The starting design was a 75-residue helical minibinder that lay with its first and third helices against a helical surface of its target, the UPF0342 protein CTC_01059 from Clostridium. All structures and outcomes described here were predicted by a model, and none was measured.

Target sequence: MNLYDKAHELARVLKDCPEVVELRNTSVKMKENEDNLKMLKDFRQLQYEAYYEQLNNEKISEETETKLNKLGSIIAMNKTVSNYLEAESRFAVIWEDLIKILNEAVDVDLSFESKK

Starting binder sequence: SLALLFSFMTYVEELADSMTPESVAEGERLADILKRAYRRFDATPKDSEDYEEAREDLKDAAEDFIDWIREVNAQ

Predicted complex (target, then binder):
């Protein structure tokens, strides 16, 4: 059995799957308006700040949570941005599942740095 | 989670056309470091002697990526 033949079969399925098609279509629409790109930039920065706060303090600050809620409400009224984020979220689930399948199959411990 | 790490990679690609190739390459490098640190941390049991090192490496990688985001967004 040829590993790369199977990889190309997977790639063919992914290329035309509805989640990838929708992500592709919504990303094109996002690029048509700089205001939408600015809104996405602001949202991503808040997401990353929330992630770091969770890692560092084991909770998200009230300030960051409030900003996320306010921007999220604005995004919900913006169909171009919300459609992109929804499409990205749907595909992210598929991607995570694929990576999890591959990681479980490989299951190799490559942590050689523990000697210190 | 891996879904969150996918969003970080998507962010670099979302902005690639508006950034210099050097800035894109740096964002991709930092995101890759963050992904590897996340996978190592996720695989490290909480009672392992490696746990705190893995946790700190993840926090450092996340901070570096956030700093890159802030710098790019300030331009």
């Amino acid at each position: 059995m040829n590993l790369y033949d199977k990889a190309h079969e997977l790639a063919r399925v992914l290329k035309d799957c509805p989640e990838v098609v929708e992500l592709r279509n919504t990303s094109v629409k996002m690029k048509e308006n700089e205001d939408n790109l600015k809104m996405l930039k602001d949202f991503r920065q808040l997401q990353y700040e929330a992630y770091y706060e969770q890692l560092n303090n084991e909770k998200i600050s009230e300030e960051t949570e409030t900003k996320l809620n306010k921007l999220g409400s604005i995004i919900a009224m913006n169909k171009t941005v919300s459609n992109y984020l929804e499409a990205e979220s749907r595909f992210a689930v598929i991607w995570e599942d694929l990576i999890k399948i591959l990681n479980e199959a490989v299951d190799v411990d490559l942590s050689f740095e523990s000697k210190k | 989670s891996l879904a969150l790490l996918f969003s970080f990679m998507t962010y670099v690609e979302e902005l690639a056309d508006s950034m210099t190739p050097e800035s894109v390459a740096e964002g991709e490098r930092l995101a890759d470091i963050l992904k590897r640190a996340y996978r190592r941390f996720d695989a490290t049991p909480k009672d392992s002697e490696d746990y705190e090192e893995a946790r700190e490496d993840l926090k450092d990688a996340a901070e570096d990526f956030i700093d890159w985001i802030r710098e790019v967004n300030a331009q």

On binder helix 1, Phe6 nestled among target Glu88, Phe91, Ala92 and Trp95, while Glu14 formed a salt bridge with target Arg44 and a hydrogen bond with target Tyr84. Target Tyr48 sat at the centre of the interface, surrounded by binder Ser7, Phe8 and Tyr11 from helix 1 and Phe65, Ile66 and Ile69 from helix 3. Helix 3 also covered target Tyr52, Leu55 and Asn56, and its Arg70 paired with target Glu49.

The first design carried L2P, which was predicted to improve binding over the start. At the beginning of helix 1, binder Leu2 had touched only target Glu96, whereas proline also reached Ala92 and Val93. Nearby, binder Ala3 and Leu5 gained contacts with target Ser89 and Glu96, respectively, although some packing was lost elsewhere. Proline is well tolerated in the first turn of a helix, and its compact ring probably suited this small nonpolar patch. This design became the running best.

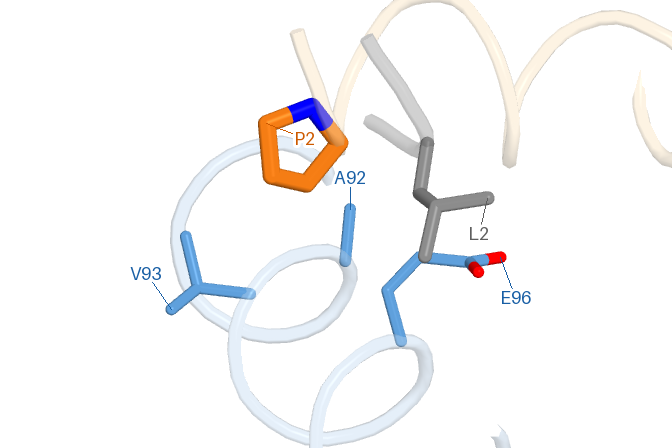
L2P beside target Ala92, Val93 and Glu96, with the old binder laid onto the new pose, the old side chain gray, the new one orange and target residues blue. In every panel, a dashed line is a polar contact in that particular model; only those that persist from model to model count as bonds in the text.

Adding L15F, further along helix 1, gave a design that ranked higher. Binder Leu15 had rested against target Lys41, and phenylalanine extended that contact to Leu40. The larger ring plausibly covered more of the nonpolar surface formed by the target leucine and the lysine's hydrocarbon stem. Binder Phe8 and Leu58 also picked up packing against target Tyr51, and the substitution was kept.

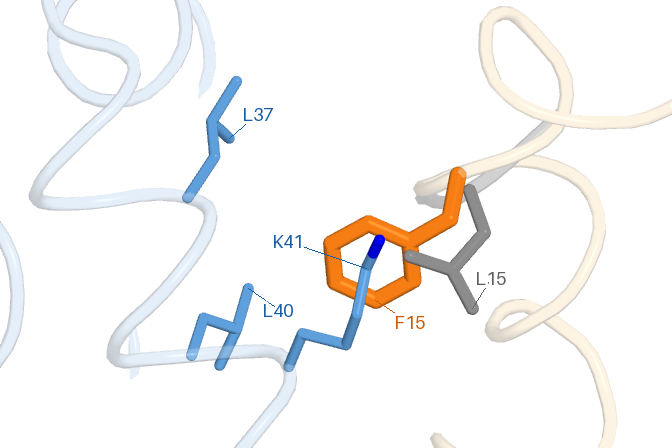
L15F with target Leu37, Leu40 and Lys41.

In helix 3, L58Y was predicted to impair binding. Like the leucine it replaced, binder Tyr58 lay against target Tyr51 and Leu55, and it added a hydrogen bond to Tyr51. Elsewhere, however, binder Pro2 lost target Ala92 and Val93, and binder Ala3 lost target Ser89. The bulky ring may have shifted the binder at a cost that the new bond could not repay. The running best was unchanged.

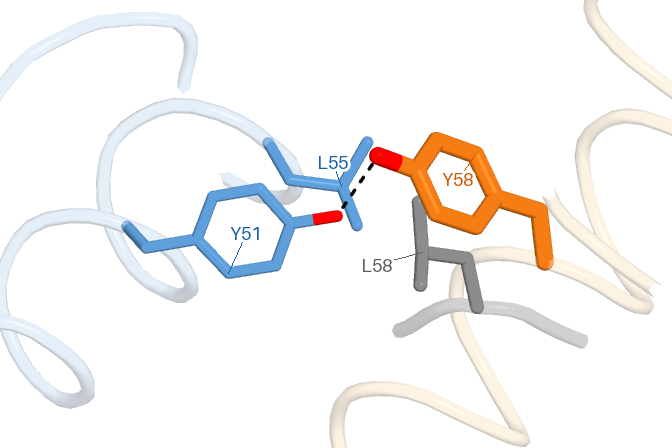
L58Y with target Tyr51 and Leu55.

The next design combined L58A and E63K, and it ranked higher than the running best. Binder Ala58 only grazed target Tyr51 and Leu55, but these residues found new partners in binder Ala62 and Phe41, respectively. Binder Lys63 leaned on target Tyr52 as the glutamate had, while hydrogen bonds from elsewhere in helix 3 to target Asn56 and Gln45 disappeared. A smaller residue at position 58 may have let its neighbours settle closer, though its contribution could not be separated from that of the charge reversal. Both substitutions were carried forward.

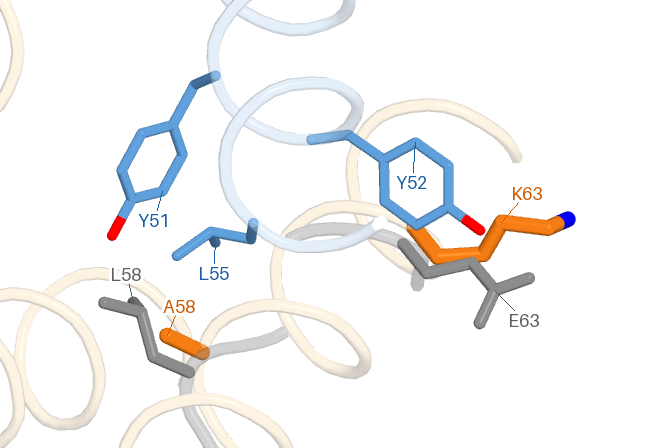
L58A and E63K with target Tyr51, Tyr52 and Leu55.

Y11F left predicted binding essentially unchanged. With or without its hydroxyl, this helix 1 ring contacted target Lys41, Arg44 and Tyr48, which suggested that the ring did most of the work. Binder Glu14 lost its salt bridge to target Arg44, while binder Asn73 gained hydrogen bonds to target Lys41 and Gln45, possibly in compensation. Tyrosine was retained.

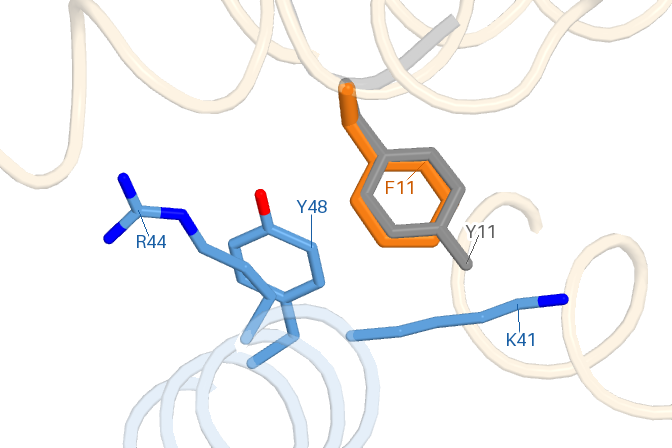
Y11F with target Lys41, Arg44 and Tyr48.

A design pairing L4F with S7L, both in helix 1, ranked far lower. Binder Leu4 had touched target Tyr48 and Tyr51, but phenylalanine kept only Tyr51. Binder Ser7 had fitted against target Arg44 and Tyr48 and hydrogen-bonded to the latter through its hydroxyl. Leucine preserved a backbone hydrogen bond to that tyrosine but lost the side-chain bond, and it contacted target Gln47 in place of Arg44. Two enlarged side chains probably crowded the centre of the interface, although neither could be blamed alone. Both were discarded.

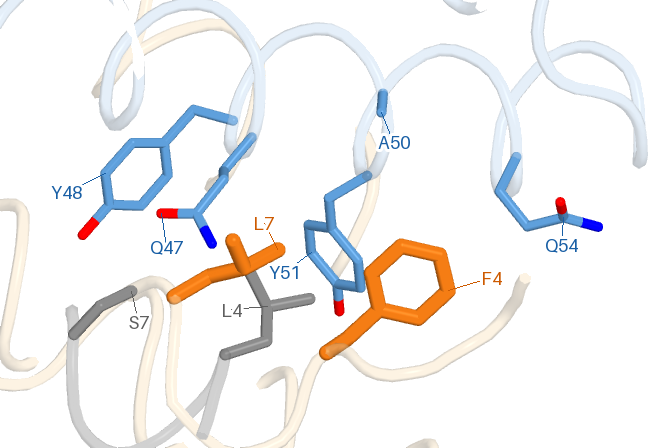
L4F and S7L with target Gln47, Tyr48, Ala50, Tyr51 and Gln54, the old binder laid onto the new pose.

With I66L, the design ranked about level with the running best. Either isomer at this helix 3 position lay across target Tyr48, Glu49 and Tyr52, and the only contact lost was between binder Tyr11 and target Lys41. The site appeared indifferent to branching in a nonpolar side chain of this size. Isoleucine stayed.

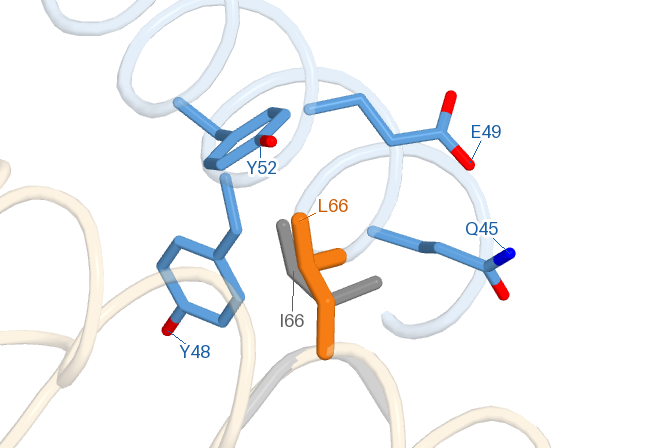
I66L with target Gln45, Tyr48, Glu49 and Tyr52.

K63F made no appreciable difference to predicted binding. Binder Phe63 met target Tyr52 just as lysine had, and the rest of the interface was undisturbed. An aromatic partner for that tyrosine seemed to offer no advantage over the lysine's methylene chain, and the substitution was not adopted.

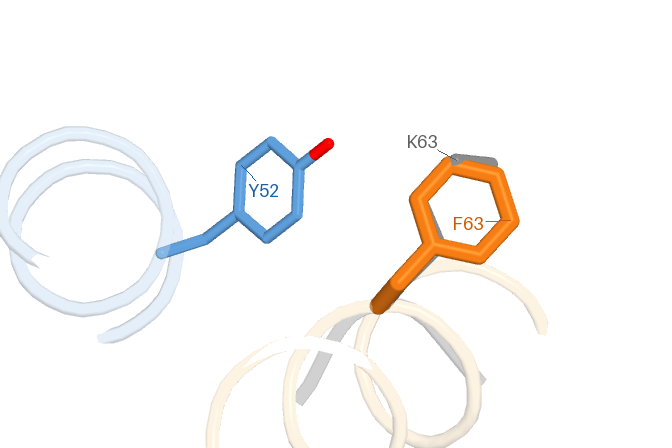
K63F with target Tyr52.

In helix 2, L34I produced a design of similar rank to the running best. Binder Leu34 had scarcely reached target Tyr51, and the same was true of isoleucine. A conservative exchange at so marginal a contact presumably altered little, and leucine remained in place.

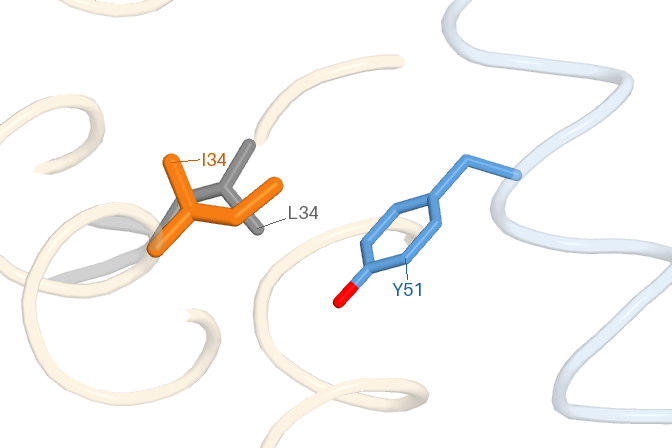
L34I with target Tyr51.

K63M was predicted neither to improve nor to impair binding. Methionine maintained the packing against target Tyr52, and binder Lys59 recovered its hydrogen bond to target Asn56 without evident benefit. Lysine, phenylalanine and methionine were thus interchangeable at binder position 63, implying that a positive charge was not required there. The running best kept lysine.

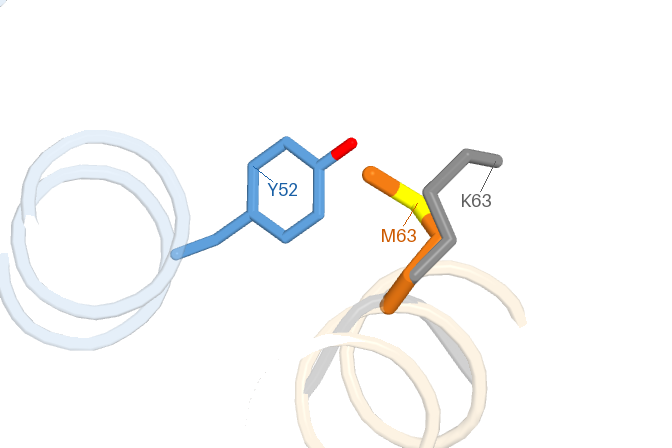
K63M with target Tyr52.

The design carrying S7N ranked lower. Binder Asn7 reproduced the serine's packing on target Arg44 and Tyr48, along with the backbone and side-chain hydrogen bonds to Tyr48, so the contacts did not explain the decline. One possibility, consistent with the earlier design containing Leu7, was that this site had little room for anything larger than serine. The substitution was dropped.

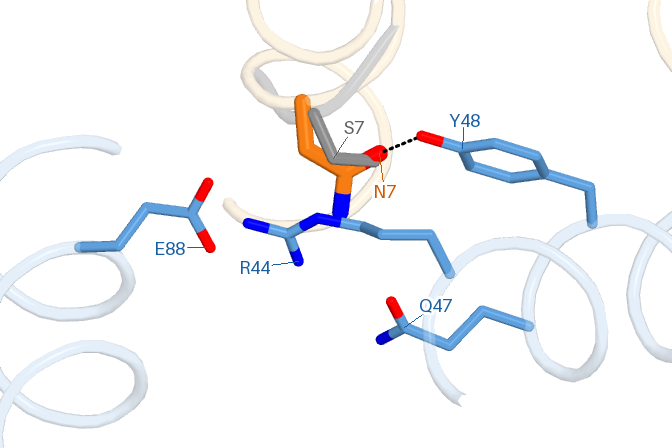
S7N with target Arg44, Gln47, Tyr48 and Glu88.

K35V, in helix 2, was predicted to improve binding. Neither lysine nor valine at this binder position made a persistent contact with the target, and the only change at the interface was that binder Tyr11 no longer touched target Lys41. The contacts therefore offered no reason for the gain, which may have arisen indirectly through the binder's own fold. This design became the running best.

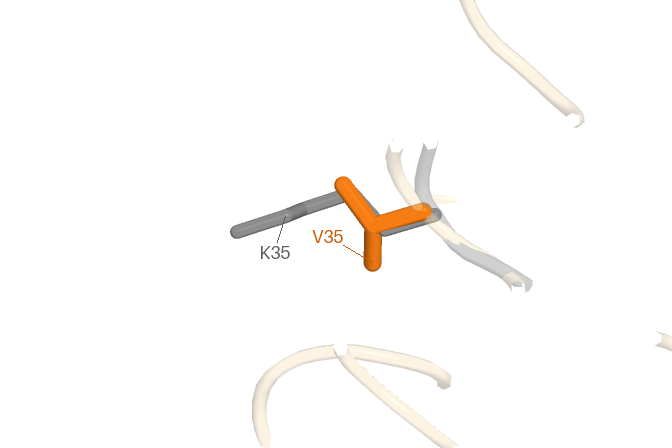
K35V, with no target residue near enough to be drawn.

The ranking held steady with K46P, in the loop between binder helices 2 and 3. The position had no lasting contact with the target before or after the change. Proline can stiffen a loop, but any such effect brought no visible advantage, and it was not carried forward.

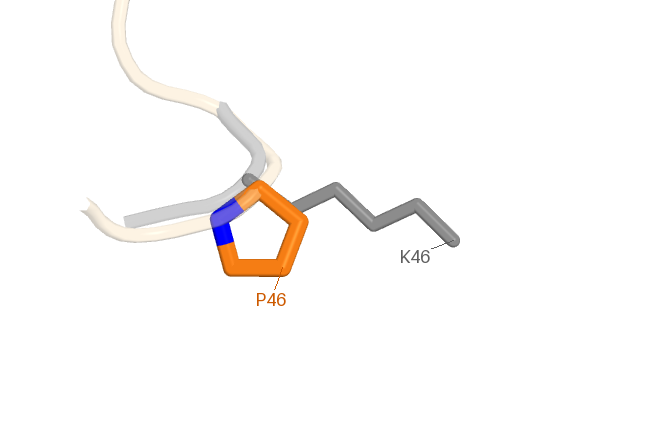
K46P, with no target residue close enough to show.

D50Y, near the start of helix 3, left predicted binding much as it was. Both aspartate and tyrosine at this binder position touched Lys116, the target's C-terminal residue. Chain ends are often mobile, which might explain why exchanging a negative charge for an aromatic ring mattered so little. Aspartate was retained.

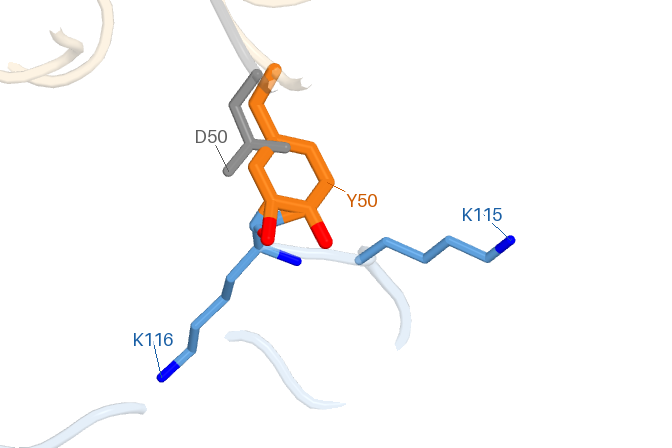
D50Y with target Lys115 and Lys116.

Together, E28R and A58H were predicted to impair binding. Binder position 28, in helix 2, had no stable target contact as either residue. Where binder Ala58 had only brushed target Tyr51 and Leu55, histidine pressed against both and hydrogen-bonded to Tyr51. At the same time, target Leu55 lost its packing with binder Phe41 and its backbone hydrogen bond from binder Arg55. The resemblance to L58Y suggested that a ring at position 58 displaced more useful contacts, although an effect of E28R could not be excluded. Neither substitution was kept.

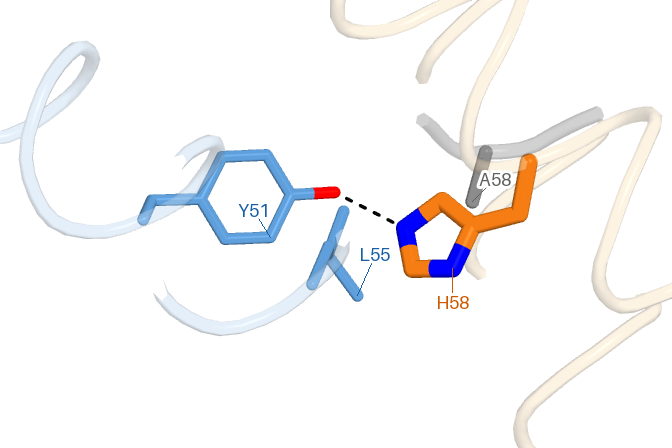
A58H with target Tyr51 and Leu55.

A design with Y38K ranked alongside the running best. From helix 2, binder Lys38 contacted target Tyr51 as the tyrosine had, probably through its aliphatic stem, so this contact did not appear to need a ring. The substitution was not taken up.

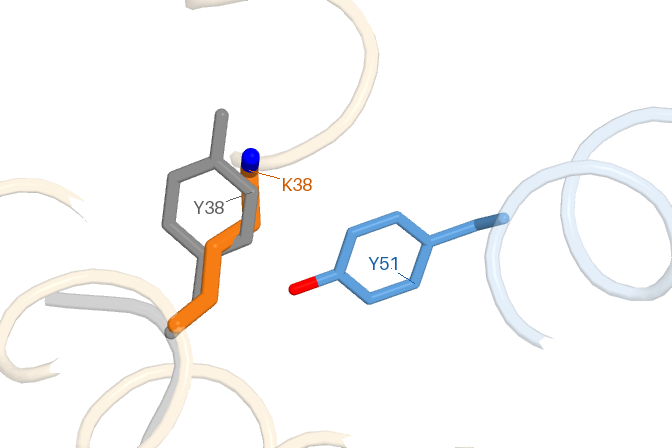
Y38K with target Tyr51.

The best design overall combined L2P, L15F, K35V, L58A and E63K. It ranked far higher than the start, and its interface was predicted with confidence.

Final binder sequence: SPALLFSFMTYVEEFADSMTPESVAEGERLADILVRAYRRFDATPKDSEDYEEAREDAKDAAKDFIDWIREVNAQ

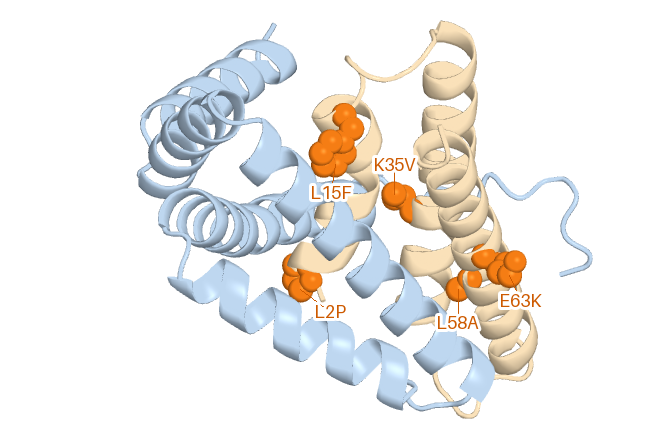
The whole final complex, with the target pale blue, the binder pale orange and the side chains that differ from the start as orange spheres.

Taken together, the predictions favored a binder that enclosed target Tyr48 and covered the neighbouring Tyr51 and Tyr52 with largely nonpolar side chains. Binder Leu4, Phe8, Tyr11, Phe65, Ile66 and Ile69 formed this core, with phenylalanine tolerated at position 11 and leucine at 66. Binder Phe6 occupied the patch around target Phe91 and Trp95, and binder Glu14 and Arg70 supplied salt bridges to target Arg44 and Glu49, although these binder positions were never varied. On helix 1, the preferred residues were proline at position 2 against target Ala92 and Val93, a small hydrogen-bonding serine at 7, and phenylalanine at 15 over target Leu40 and Lys41. On helix 3, alanine at 58 was favored in combination with lysine at 63, where methionine or phenylalanine served equally well. Valine was preferred to lysine at binder position 35 for reasons the interface did not reveal, while the substitutions tried at 34, 38, 46 and 50 were neutral.

The predictions argued against enlarging binder Ser7, whether alone or together with Leu4, and against placing a polar ring at binder position 58. Both designs that gained a hydrogen bond from that position to target Tyr51 gave up packing elsewhere and ranked lower.